Student: The target is peptidase M19 from Pseudomonadota: MAAEGADFLEGDAGRLEDAWRRHALRHLQLTHYRVNELGDIQTAPPVHGGLTDFGAEVIRLCNRLGIVVDVAHGTQALVKRAAAVTTRPLVLSHTALSQRPSRYGRAISAEHARLIADTDGVIGVWPLAATYPSLAAMAGGIRAMVDVVGVRHVGVGTDMLGLLGPSALDSYRKLPQLARALLDAGFTQEEAGLILGGNYARVWAATMTS

The starting antibody Fv is: VH: QVQLQESGPGLVKPSETLSLTCTVSGFSLGDYILHWVRQAPGKGLEWLGVIVDEEHREYNTPFTSRLTISVDTSKNQFSLKLSSVTAADTAVYYCARTDEFFNTHWGQGTLVTVSS VL: EIVLTQSPDFQSVTPKEKVTITCRASQSVDENLHWYQQKPDQSPKLLIKHADESSSGIPSRFSGSGSGTDFTLTINSLEAEDAATYYCQQEKAPPDTFGQGTKLEIK

The two are predicted to dock like this:
Amino acid sequence: MAAEGADFLEGDAGRLEDAWRRHALRHLQLTHYRVNELGDIQTAPPVHGGLTDFGAEVIRLCNRLGIVVDVAHGTQALVKRAAAVTTRPLVLSHTALSQRPSRYGRAISAEHARLIADTDGVIGVWPLAATYPSLAAMAGGIRAMVDVVGVRHVGVGTDMLGLLGPSALDSYRKLPQLARALLDAGFTQEEAGLILGGNYARVWAATMTS
Amino acid sequence: QVQLQESGPGLVKPSETLSLTCTVSGFSLGDYILHWVRQAPGKGLEWLGVIVDEEHREYNTPFTSRLTISVDTSKNQFSLKLSSVTAADTAVYYCARTDEFFNTHWGQGTLVTVSS
Amino acid sequence: EIVLTQSPDFQSVTPKEKVTITCRASQSVDENLHWYQQKPDQSPKLLIKHADESSSGIPSRFSGSGSGTDFTLTINSLEAEDAATYYCQQEKAPPDTFGQGTKLEIK
């Protein structure tokens, strides 16, 4: 169970525990298309200057309950504070690397990427055709991210499910062709396996307390 | 290929609302950084505003009270409405699209004349 | 609001000459400064992005340089087809702004 945007909390952390218990919520994206009580988003003017105190409280509760914290759409300032607060790996479920991110876009800088990687987290490189017009181009984007943060911290992004792991990857019609493009880009079979699912599985395991 | 095309009335009366549509092709639906820019005859380029996804608009300061930019993702169209027009709003209006790497595509432009 | 001031406003040029156009920002735009060419009755065409990166398909005689507040577009050996108006644009801070333009004409 996953949620895109924590607007449903309406500023009440108790609703998070209810969703965890009643709906088996295991993955929470803190922000989505709107600035909310947790923090700012990349595509709107900042209101909070990053992650709020309530957002920090939500992250700590996610860490206690075994909910994966996803910082997709959040500003670099949000991610910086989230990385300082979290005791579990962060996920950034869908983005692209850019050396010079647009102030209107959702791509991230190398510094932004390293904030997630420093939590032992994973960054999903998205399959958007406007960003990557071919699977070879997408594999190049994945390579660029790997060059910044290392293969352990890179995965395939999805902006539709908010879930991580092999089952989310099965919903991509082009996963076999992407696997081929990764091999053609010089990744080993083991590295491609980490990118296609193994890195997300590691974060799930590290977050889900048994 | 990526294509943008402006459409709308070429003549608008003073005090009325100028309304234009930009039709976009060659893009996937959820990836829009879309601008309106205008150019009065013989003058330079003037940025009007931008729309990013369904939630965010930003308008150049002189236009904040008169300008609305909107998107219809089901039609791959975005629109401009400029209220209370005067002769000073006579210009060629361009729509433009940028991506995450600042690759930029422009429409061909459409002349709008404000005249009684 | 960041004001971009281009120089010169107008220049009459001879083919094969080196042409330099400057753009000065009222405050730092880092490298978020772009250059466009606009020929008469045509849409603007992106030449240079991020101060110094050529757009796809742009002839090598066009180059850009600078960062912060001072930027330069250079045409190293002018061709007759380069007669156009040139604009700089910043997207560092809202609102996006353009320079006033530099018109190049062939002598």
């Amino acid at each position: 169970m996953a949620a895109e945007g924590a607007d449903f909390l309406e500023g009440d952390a108790g609703r998070l525990e209810d969703a965890w218990r009643r709906h088996a919520l295991r993955h929470l994206q803190l922000t989505h298309y709107r600035v909310n009580e947790l923090g700012d988003i990349q595509t709107a003017p900042p209101v909070h200057g990053g992650l709020t105190d309530f957002g920090a409280e939500v992250i700590r509760l996610c860490n206690r309950l075994g909910i994966v914290v996803d910082v997709a759409h959040g500003t670099q300032a949000l991610v910086k504070r989230a990385a300082a607060v979290t005791t579990r790996p962060l996920v950034l479920s869908h983005t692209a690397l850019s050396q010079r991110p647009s102030r209107y876009g959702r791509a991230i800088s190398a510094e932004h990427a390293r904030l997630i990687a420093d939590t032992d987290g994973v960054i999903g490189v998205w399959p958007l055709a406007a960003t990557y017009p071919s699977l070879a181009a997408m594999a190049g984007g994945i390579r660029a991210m790997v060059d910044v943060v290392g293969v352990r911290h890179v995965g395939v992004g999805t902006d539709m499910l908010g879930l991580l792991g092999p089952s989310a990857l099965d919903s991509y019609r082009k996963l076999p062709q992407l696997a081929r493009a990764l091999l053609d880009a010089g990744f080993t079979q083991e590295e491609a396996g980490l990118i296609l699912g193994g890195n997300y599985a590691r974060v799930w395991a590290a977050t889900m307390t048994s | 290929q990526v294509q943008l095309q402006e459409s709308g009335p070429g003549l608008v009366k003073p005090s009325e609302t100028l309304s234009l549509t930009c039709t976009v092709s060659g893009f996937s639906l959820g990836d829009y950084i879309l601008h309106w820019v205008r150019q009065a005859p013989g003058k330079g380029l003037e940025w009007l505003g931008v729309i990013v996804d369904e939630e965010h608009r930003e308008y150049n300061t002189p236009f904040t009270s008169r300008l609305t930019i909107s998107v219809d993702t089901s039609k791959n169209q975005f629109s401009l409405k400029l209220s209370s027009v005067t002769a000073a709003d006579t210009a060629v209006y361009y729509c433009a699209r940028t991506d995450e790497f600042f690759n930029t595509h422009w429409g061909q432009g459409t002349l709008v004349t404000v005249s009684s | 609001e960041i004001v971009l001031t281009q120089s010169p406003d107008f220049q009459s040029v001879t083919p094969k000459e080196k042409v330099t156009i400057t753009c000065r920002a009222s405050q730092s735009v880092d490298e978020n400064l772009h250059w466009y060419q606009q020929k008469p009755d045509q849409s603007p065409k992106l030449l240079i992005k991020h101060a110094d990166e050529s757009s796809s398909g742009i002839p090598s005689r066009f180059s850009g340089s600078g960062s912060g507040t001072d930027f330069t577009l250079t045409i190293n050996s002018l061709e007759a087809e380069d007669a156009a108006t040139y604009y700089c644009q910043q997207e560092k801070a809202p609102p996006d702004t353009f320079g006033q333009g530099t018109k190049l004409e062939i002598k």

Where do they meet?

Tutor: On the target's loops. Target Tyr104 lies against heavy-chain Ile33, His35, Val50 and Val52 and light-chain Asp96, while target Arg100 and Arg103 form salt bridges with acidic antibody residues. CDR-H2 reaches target Tyr33 and Thr43, and CDR-H3 meets target Gly105 to Ala107, Trp126 and Thr131. Numbering is sequential along each chain. All structures and binding effects here are computed rather than measured.

Student: Can heavy-chain F101T + light-chain D96W be regarded as beneficial for binding?

Tutor: No, it is predicted to be highly detrimental. In CDR-H3, Phe101 rests on target Thr131, a contact threonine loses. In CDR-L3, tryptophan still touches target Tyr104 but gives up aspartate's hydrogen bond to it and the salt bridge with target Arg103. Light-chain Glu91 also loses its backbone hydrogen bond to that arginine. Either change could be responsible, and neither is kept.

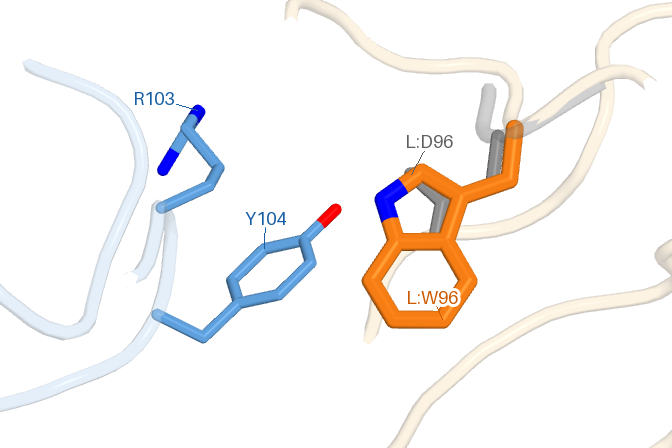
Light-chain D96W, with the old side chain gray, the new one orange, and target Arg103 and Tyr104 blue. Dashes in these pictures mark polar contacts in a single prediction; the discussion ignores those that don't recur across predictions.

Student: Would heavy-chain D31W + F101L bind more weakly than the starting design, or more strongly?

Tutor: More weakly, by prediction. In CDR-H1, Asp31 touches target Ala130, whereas tryptophan lies against target Arg106 and Leu128. Leucine in CDR-H3 preserves the contact with target Thr131. Added bulk, lost charge or the missing phenyl ring might be the cost, but the pair cannot tell us which.

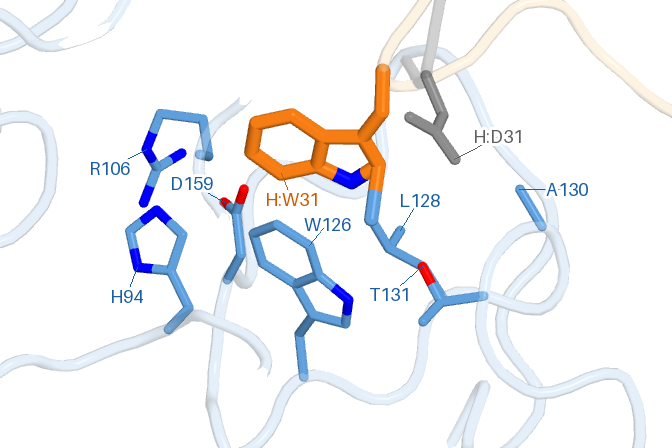
Heavy-chain D31W, with target residues including Arg106, Leu128 and Ala130.

Student: Does heavy-chain D99N raise binding?

Tutor: It doesn't; predicted binding is flat. This CDR-H3 aspartate only grazes target Ala130, while asparagine, whose amide can donate a hydrogen bond, bonds to that residue's backbone. Heavy-chain Phe101 also reaches target Tyr132, but heavy-chain His56 loses its bond to the backbone of target Tyr33. The gains and loss may cancel.

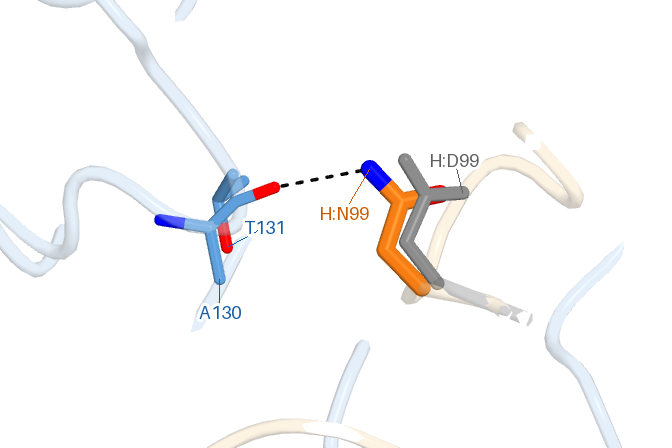
Heavy-chain D99N, with target Ala130 and Thr131.

Student: Is light-chain P94T beneficial for engaging the target?

Tutor: No, it is computed to be inconsequential, so the starting design stands. In CDR-L3, proline leans on target Arg103, and threonine hydrogen-bonds to it instead. Meanwhile, light-chain Asp96 loses its salt bridge to that arginine, so one polar contact may simply replace another. Heavy-chain His56 gains contact with target Pro45 but loses its bond to target Tyr33.

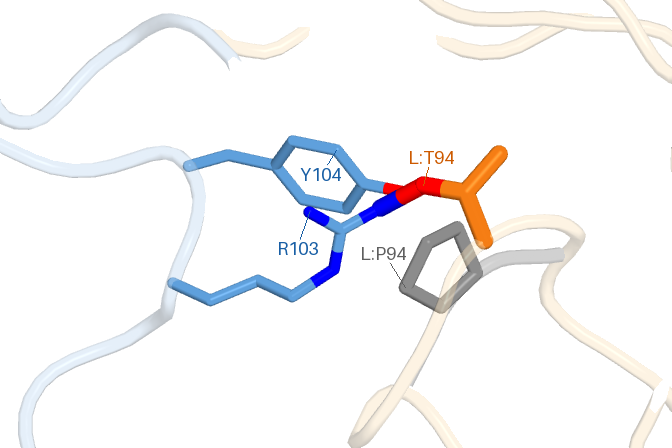
Light-chain P94T, with target Arg103 and Tyr104.

Student: Would binding be weaker or stronger with heavy-chain E54L?

Tutor: Stronger, the prediction says, and this variant becomes the working design. Neither side chain at this CDR-H2 position makes a lasting contact with the target. Next door, heavy-chain Asp53 settles against target Thr43, and heavy-chain Glu55 leaves target Tyr33. Removing a charge from an acidic stretch may help the loop, but the contacts alone don't explain the gain.

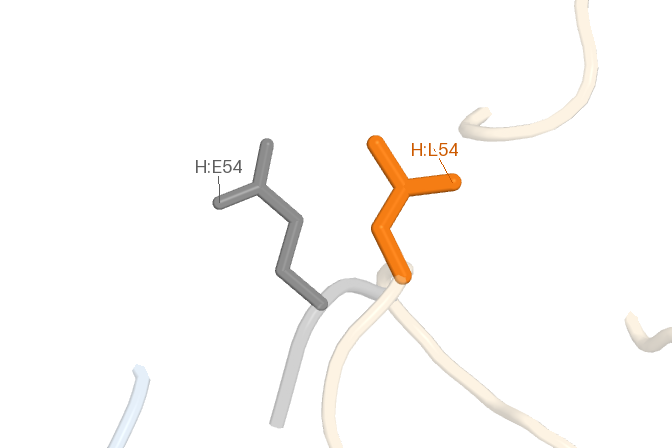
Heavy-chain E54L, with no target residue near enough to draw.

Student: Tell me whether heavy-chain H56N + light-chain P94T raises binding.

Tutor: It does in the model, and both changes join the working design. In CDR-H2, His56 lies against target Ile41, Thr43 and Ala44. The smaller asparagine concentrates on Thr43, touching and hydrogen-bonding to it, and retains the bond to the backbone of target Tyr33. Light-chain Thr94 trades proline's contact with target Arg103 for a hydrogen bond to target Tyr104. P94T alone is neutral in the starting design, which suggests a role for H56N or the combination, but H56N is never seen alone.

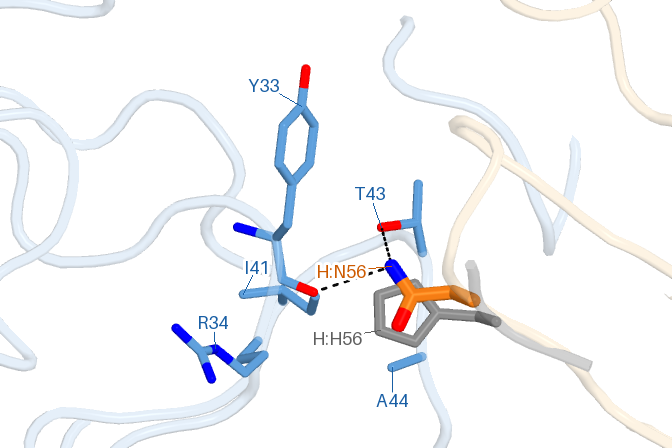
Heavy-chain H56N, with target Tyr33, Arg34, Ile41, Thr43 and Ala44.

Student: Can heavy-chain S28L be considered beneficial?

Tutor: No, it is expected to make no real difference and is left out. Neither serine nor leucine at this CDR-H1 position holds a contact with the target, so the extra hydrophobic surface presumably goes unused.

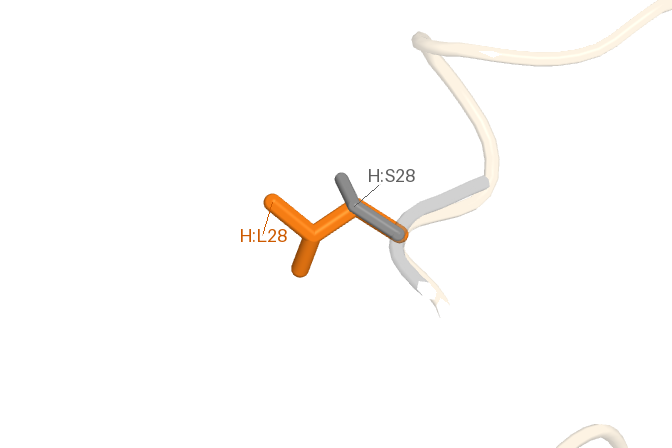
Heavy-chain S28L, with no target residue within drawing range.

Student: Would light-chain A93S bind more weakly than the working design, or more strongly?

Tutor: Probably neither; the predictions are roughly equal, and alanine stays. This CDR-L3 residue has no stable partner on the target, and the added hydroxyl finds none either.

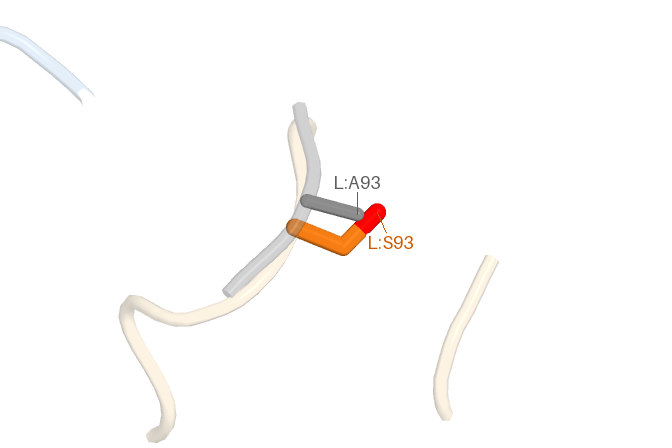
Light-chain A93S, with no target residue close enough to show.

Student: Does heavy-chain E58H + E100D raise binding?

Tutor: It doesn't; computed binding is level. In CDR-H2, histidine gives up the salt bridge with target Arg103, stays against target Pro45 and Tyr104, and adds contact with target Ala44 and a hydrogen bond to the backbone of target Thr43. In CDR-H3, the shorter aspartate stops pressing against target Arg106 and Trp126, but still bonds to the target backbone at Arg106 and Ala107, while its own backbone bonds to target Ser98. Heavy-chain His35 slips off target Tyr104. These trades may offset one another, and both glutamates stay.

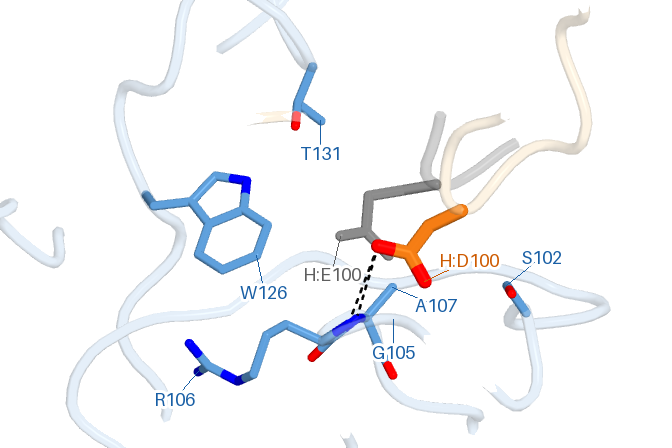
Heavy-chain E100D, with target residues including Gly105, Arg106, Ala107 and Trp126.

Student: Is heavy-chain H35L beneficial for engagement?

Tutor: No, it is modelled as strongly detrimental. His35 in CDR-H1 sits against target Tyr104, and leucine fails to hold that contact. The tyrosine also loses its contact with heavy-chain Glu58 and its hydrogen bond with light-chain Thr94. Light-chain Asp96 regains its salt bridge to target Arg103, and heavy-chain Glu55 returns to target Tyr33, without making up the loss. The flat, polar histidine ring probably helps seat Tyr104 in a way a branched aliphatic group cannot.

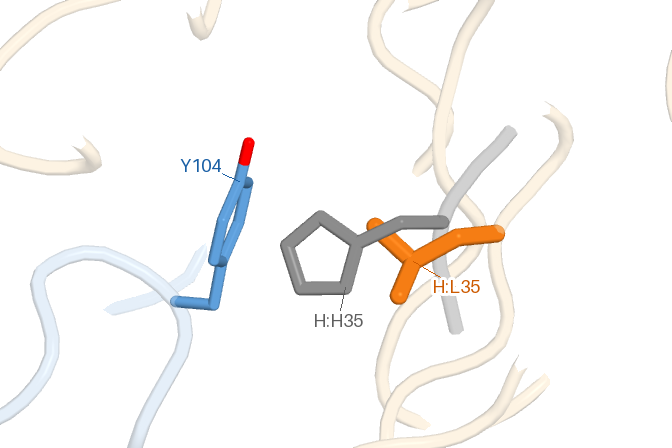
Heavy-chain H35L, with target Tyr104.

Student: Would heavy-chain D31S weaken binding or strengthen it?

Tutor: Probably neither; it is predicted to be about equal and isn't adopted. Serine only brushes target Ala130, where aspartate makes fuller contact, and light-chain His50 gains a backbone hydrogen bond to target Arg100. The charge at this CDR-H1 position seems dispensable, so its loss is unlikely to explain the earlier D31W + F101L result.

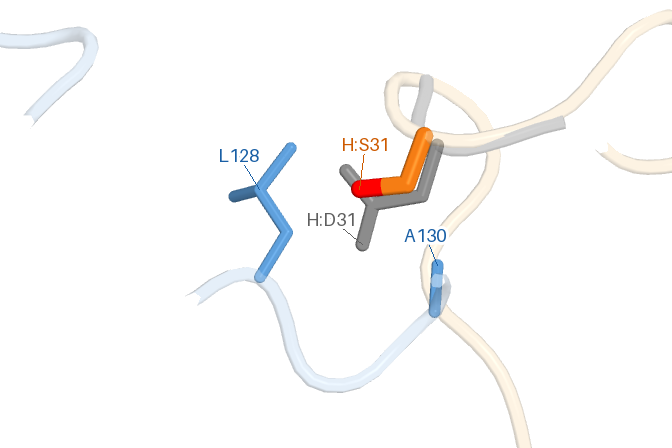
Heavy-chain D31S, with target Leu128 and Ala130.

Student: Say whether heavy-chain V50Y raises binding.

Tutor: It doesn't; it lowers predicted binding. Either CDR-H2 side chain touches target Tyr104, but with tyrosine there, heavy-chain Trp47 and Glu58 no longer do. The light chain's contacts shift too: its Glu91 switches from target Ser102 to the backbone of target Arg103, its Asp96 forms a salt bridge with that arginine, and its Asn32 bonds to the backbone of target Pro101. The larger ring plausibly crowds the pocket, outweighing these polar gains.

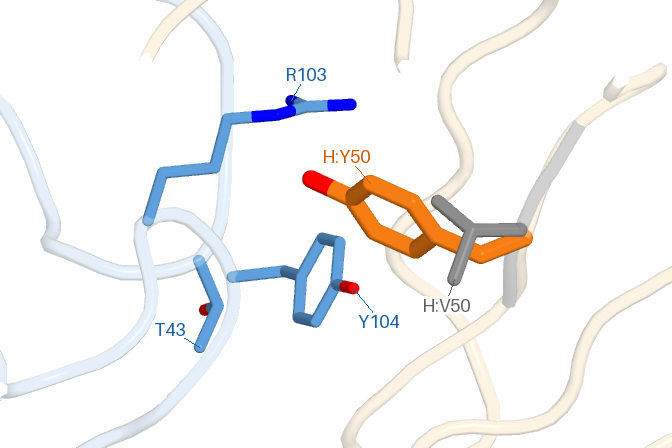
Heavy-chain V50Y, with target Thr43, Arg103 and Tyr104.

Student: Can heavy-chain Y32K be regarded as beneficial?

Tutor: No, it is expected to be detrimental. The CDR-H1 tyrosine rests on target Ala130, and the flexible, charged lysine finds no lasting partner. Heavy-chain Trp47 and Glu58 also part from target Tyr104, and heavy-chain Asn56 loses its hydrogen bond to target Thr43. The aromatic ring may therefore support the wider interface.

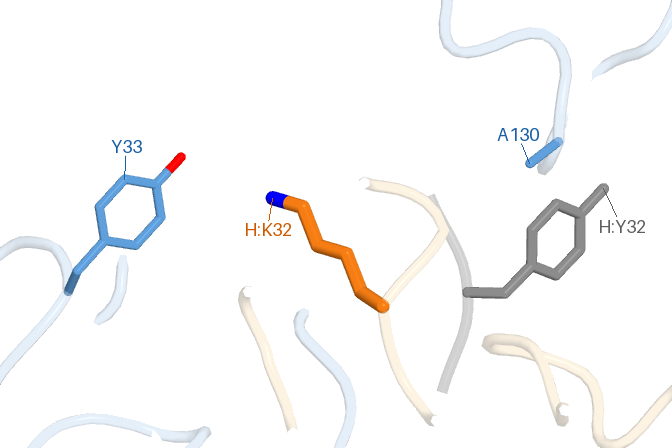
Heavy-chain Y32K, with target Tyr33 and Ala130.

Student: Would heavy-chain V52P bind more weakly than the working design, or more strongly?

Tutor: More strongly, according to the prediction, and it is kept. In the working design, this CDR-H2 valine touches only target Thr43, whereas proline reaches target Tyr104 too. Heavy-chain Glu55 regains target Tyr33, although heavy-chain Asn56 loses its hydrogen bond to Thr43. Proline's compact ring may fit between the target loops while stiffening its own.

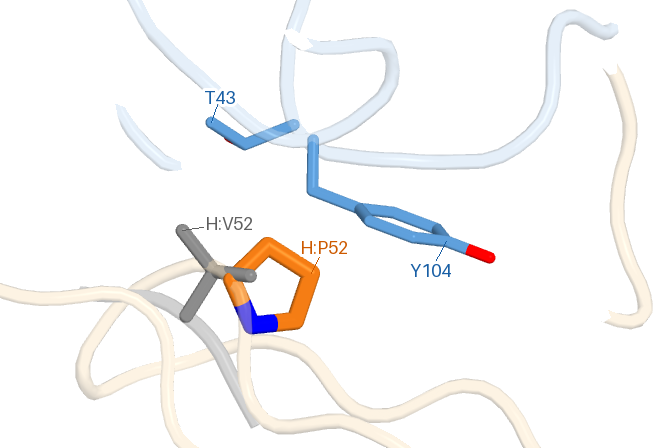
Heavy-chain V52P, with target Thr43 and Tyr104.

Student: Which design is best overall?

Tutor: The one carrying heavy-chain V52P + E54L + H56N and light-chain P94T. It is predicted to bind far better than the start, with a confidently modelled interface: VH: QVQLQESGPGLVKPSETLSLTCTVSGFSLGDYILHWVRQAPGKGLEWLGVIPDLENREYNTPFTSRLTISVDTSKNQFSLKLSSVTAADTAVYYCARTDEFFNTHWGQGTLVTVSS VL: EIVLTQSPDFQSVTPKEKVTITCRASQSVDENLHWYQQKPDQSPKLLIKHADESSSGIPSRFSGSGSGTDFTLTINSLEAEDAATYYCQQEKATPDTFGQGTKLEIK

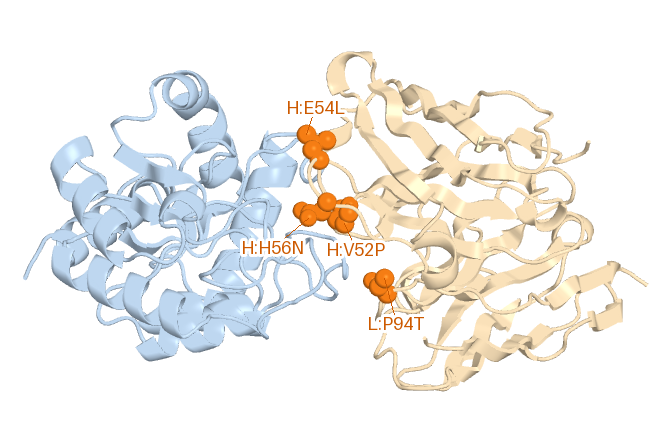
The final complex, with the target pale blue, the antibody pale orange, and side chains differing from the start as orange spheres.

Student: What does this target want from a binder?

Tutor: The predictions favor a snug pocket for target Tyr104, lined by heavy-chain Ile33, His35, Trp47, Val50 and Pro52, with hydrogen bonds from light-chain Thr94 and Asp96. Acidic groups meet the arginines: light-chain Glu31, Asp52 and Glu53 at target Arg100, though no variant tests them, and heavy-chain Glu58 at target Arg103, though that salt bridge seems replaceable. An acid at heavy-chain position 100 bonds to the target backbone at Arg106 and Ala107.

Elsewhere in the heavy chain, they favor leucine at 54, small polar side chains at 53 and 56 beside target Thr43, and aromatic Tyr32 against target Ala130. Phe101 is prudent to keep, although its replacements come only in pairs. They disfavor leucine at heavy-chain 35, a bulky ring at 50 and lysine at 32, and possibly tryptophan at heavy-chain 31 or light-chain 96. An extra hydrogen bond alone does not ensure a predicted gain, especially when contacts around target Tyr104 are lost in exchange.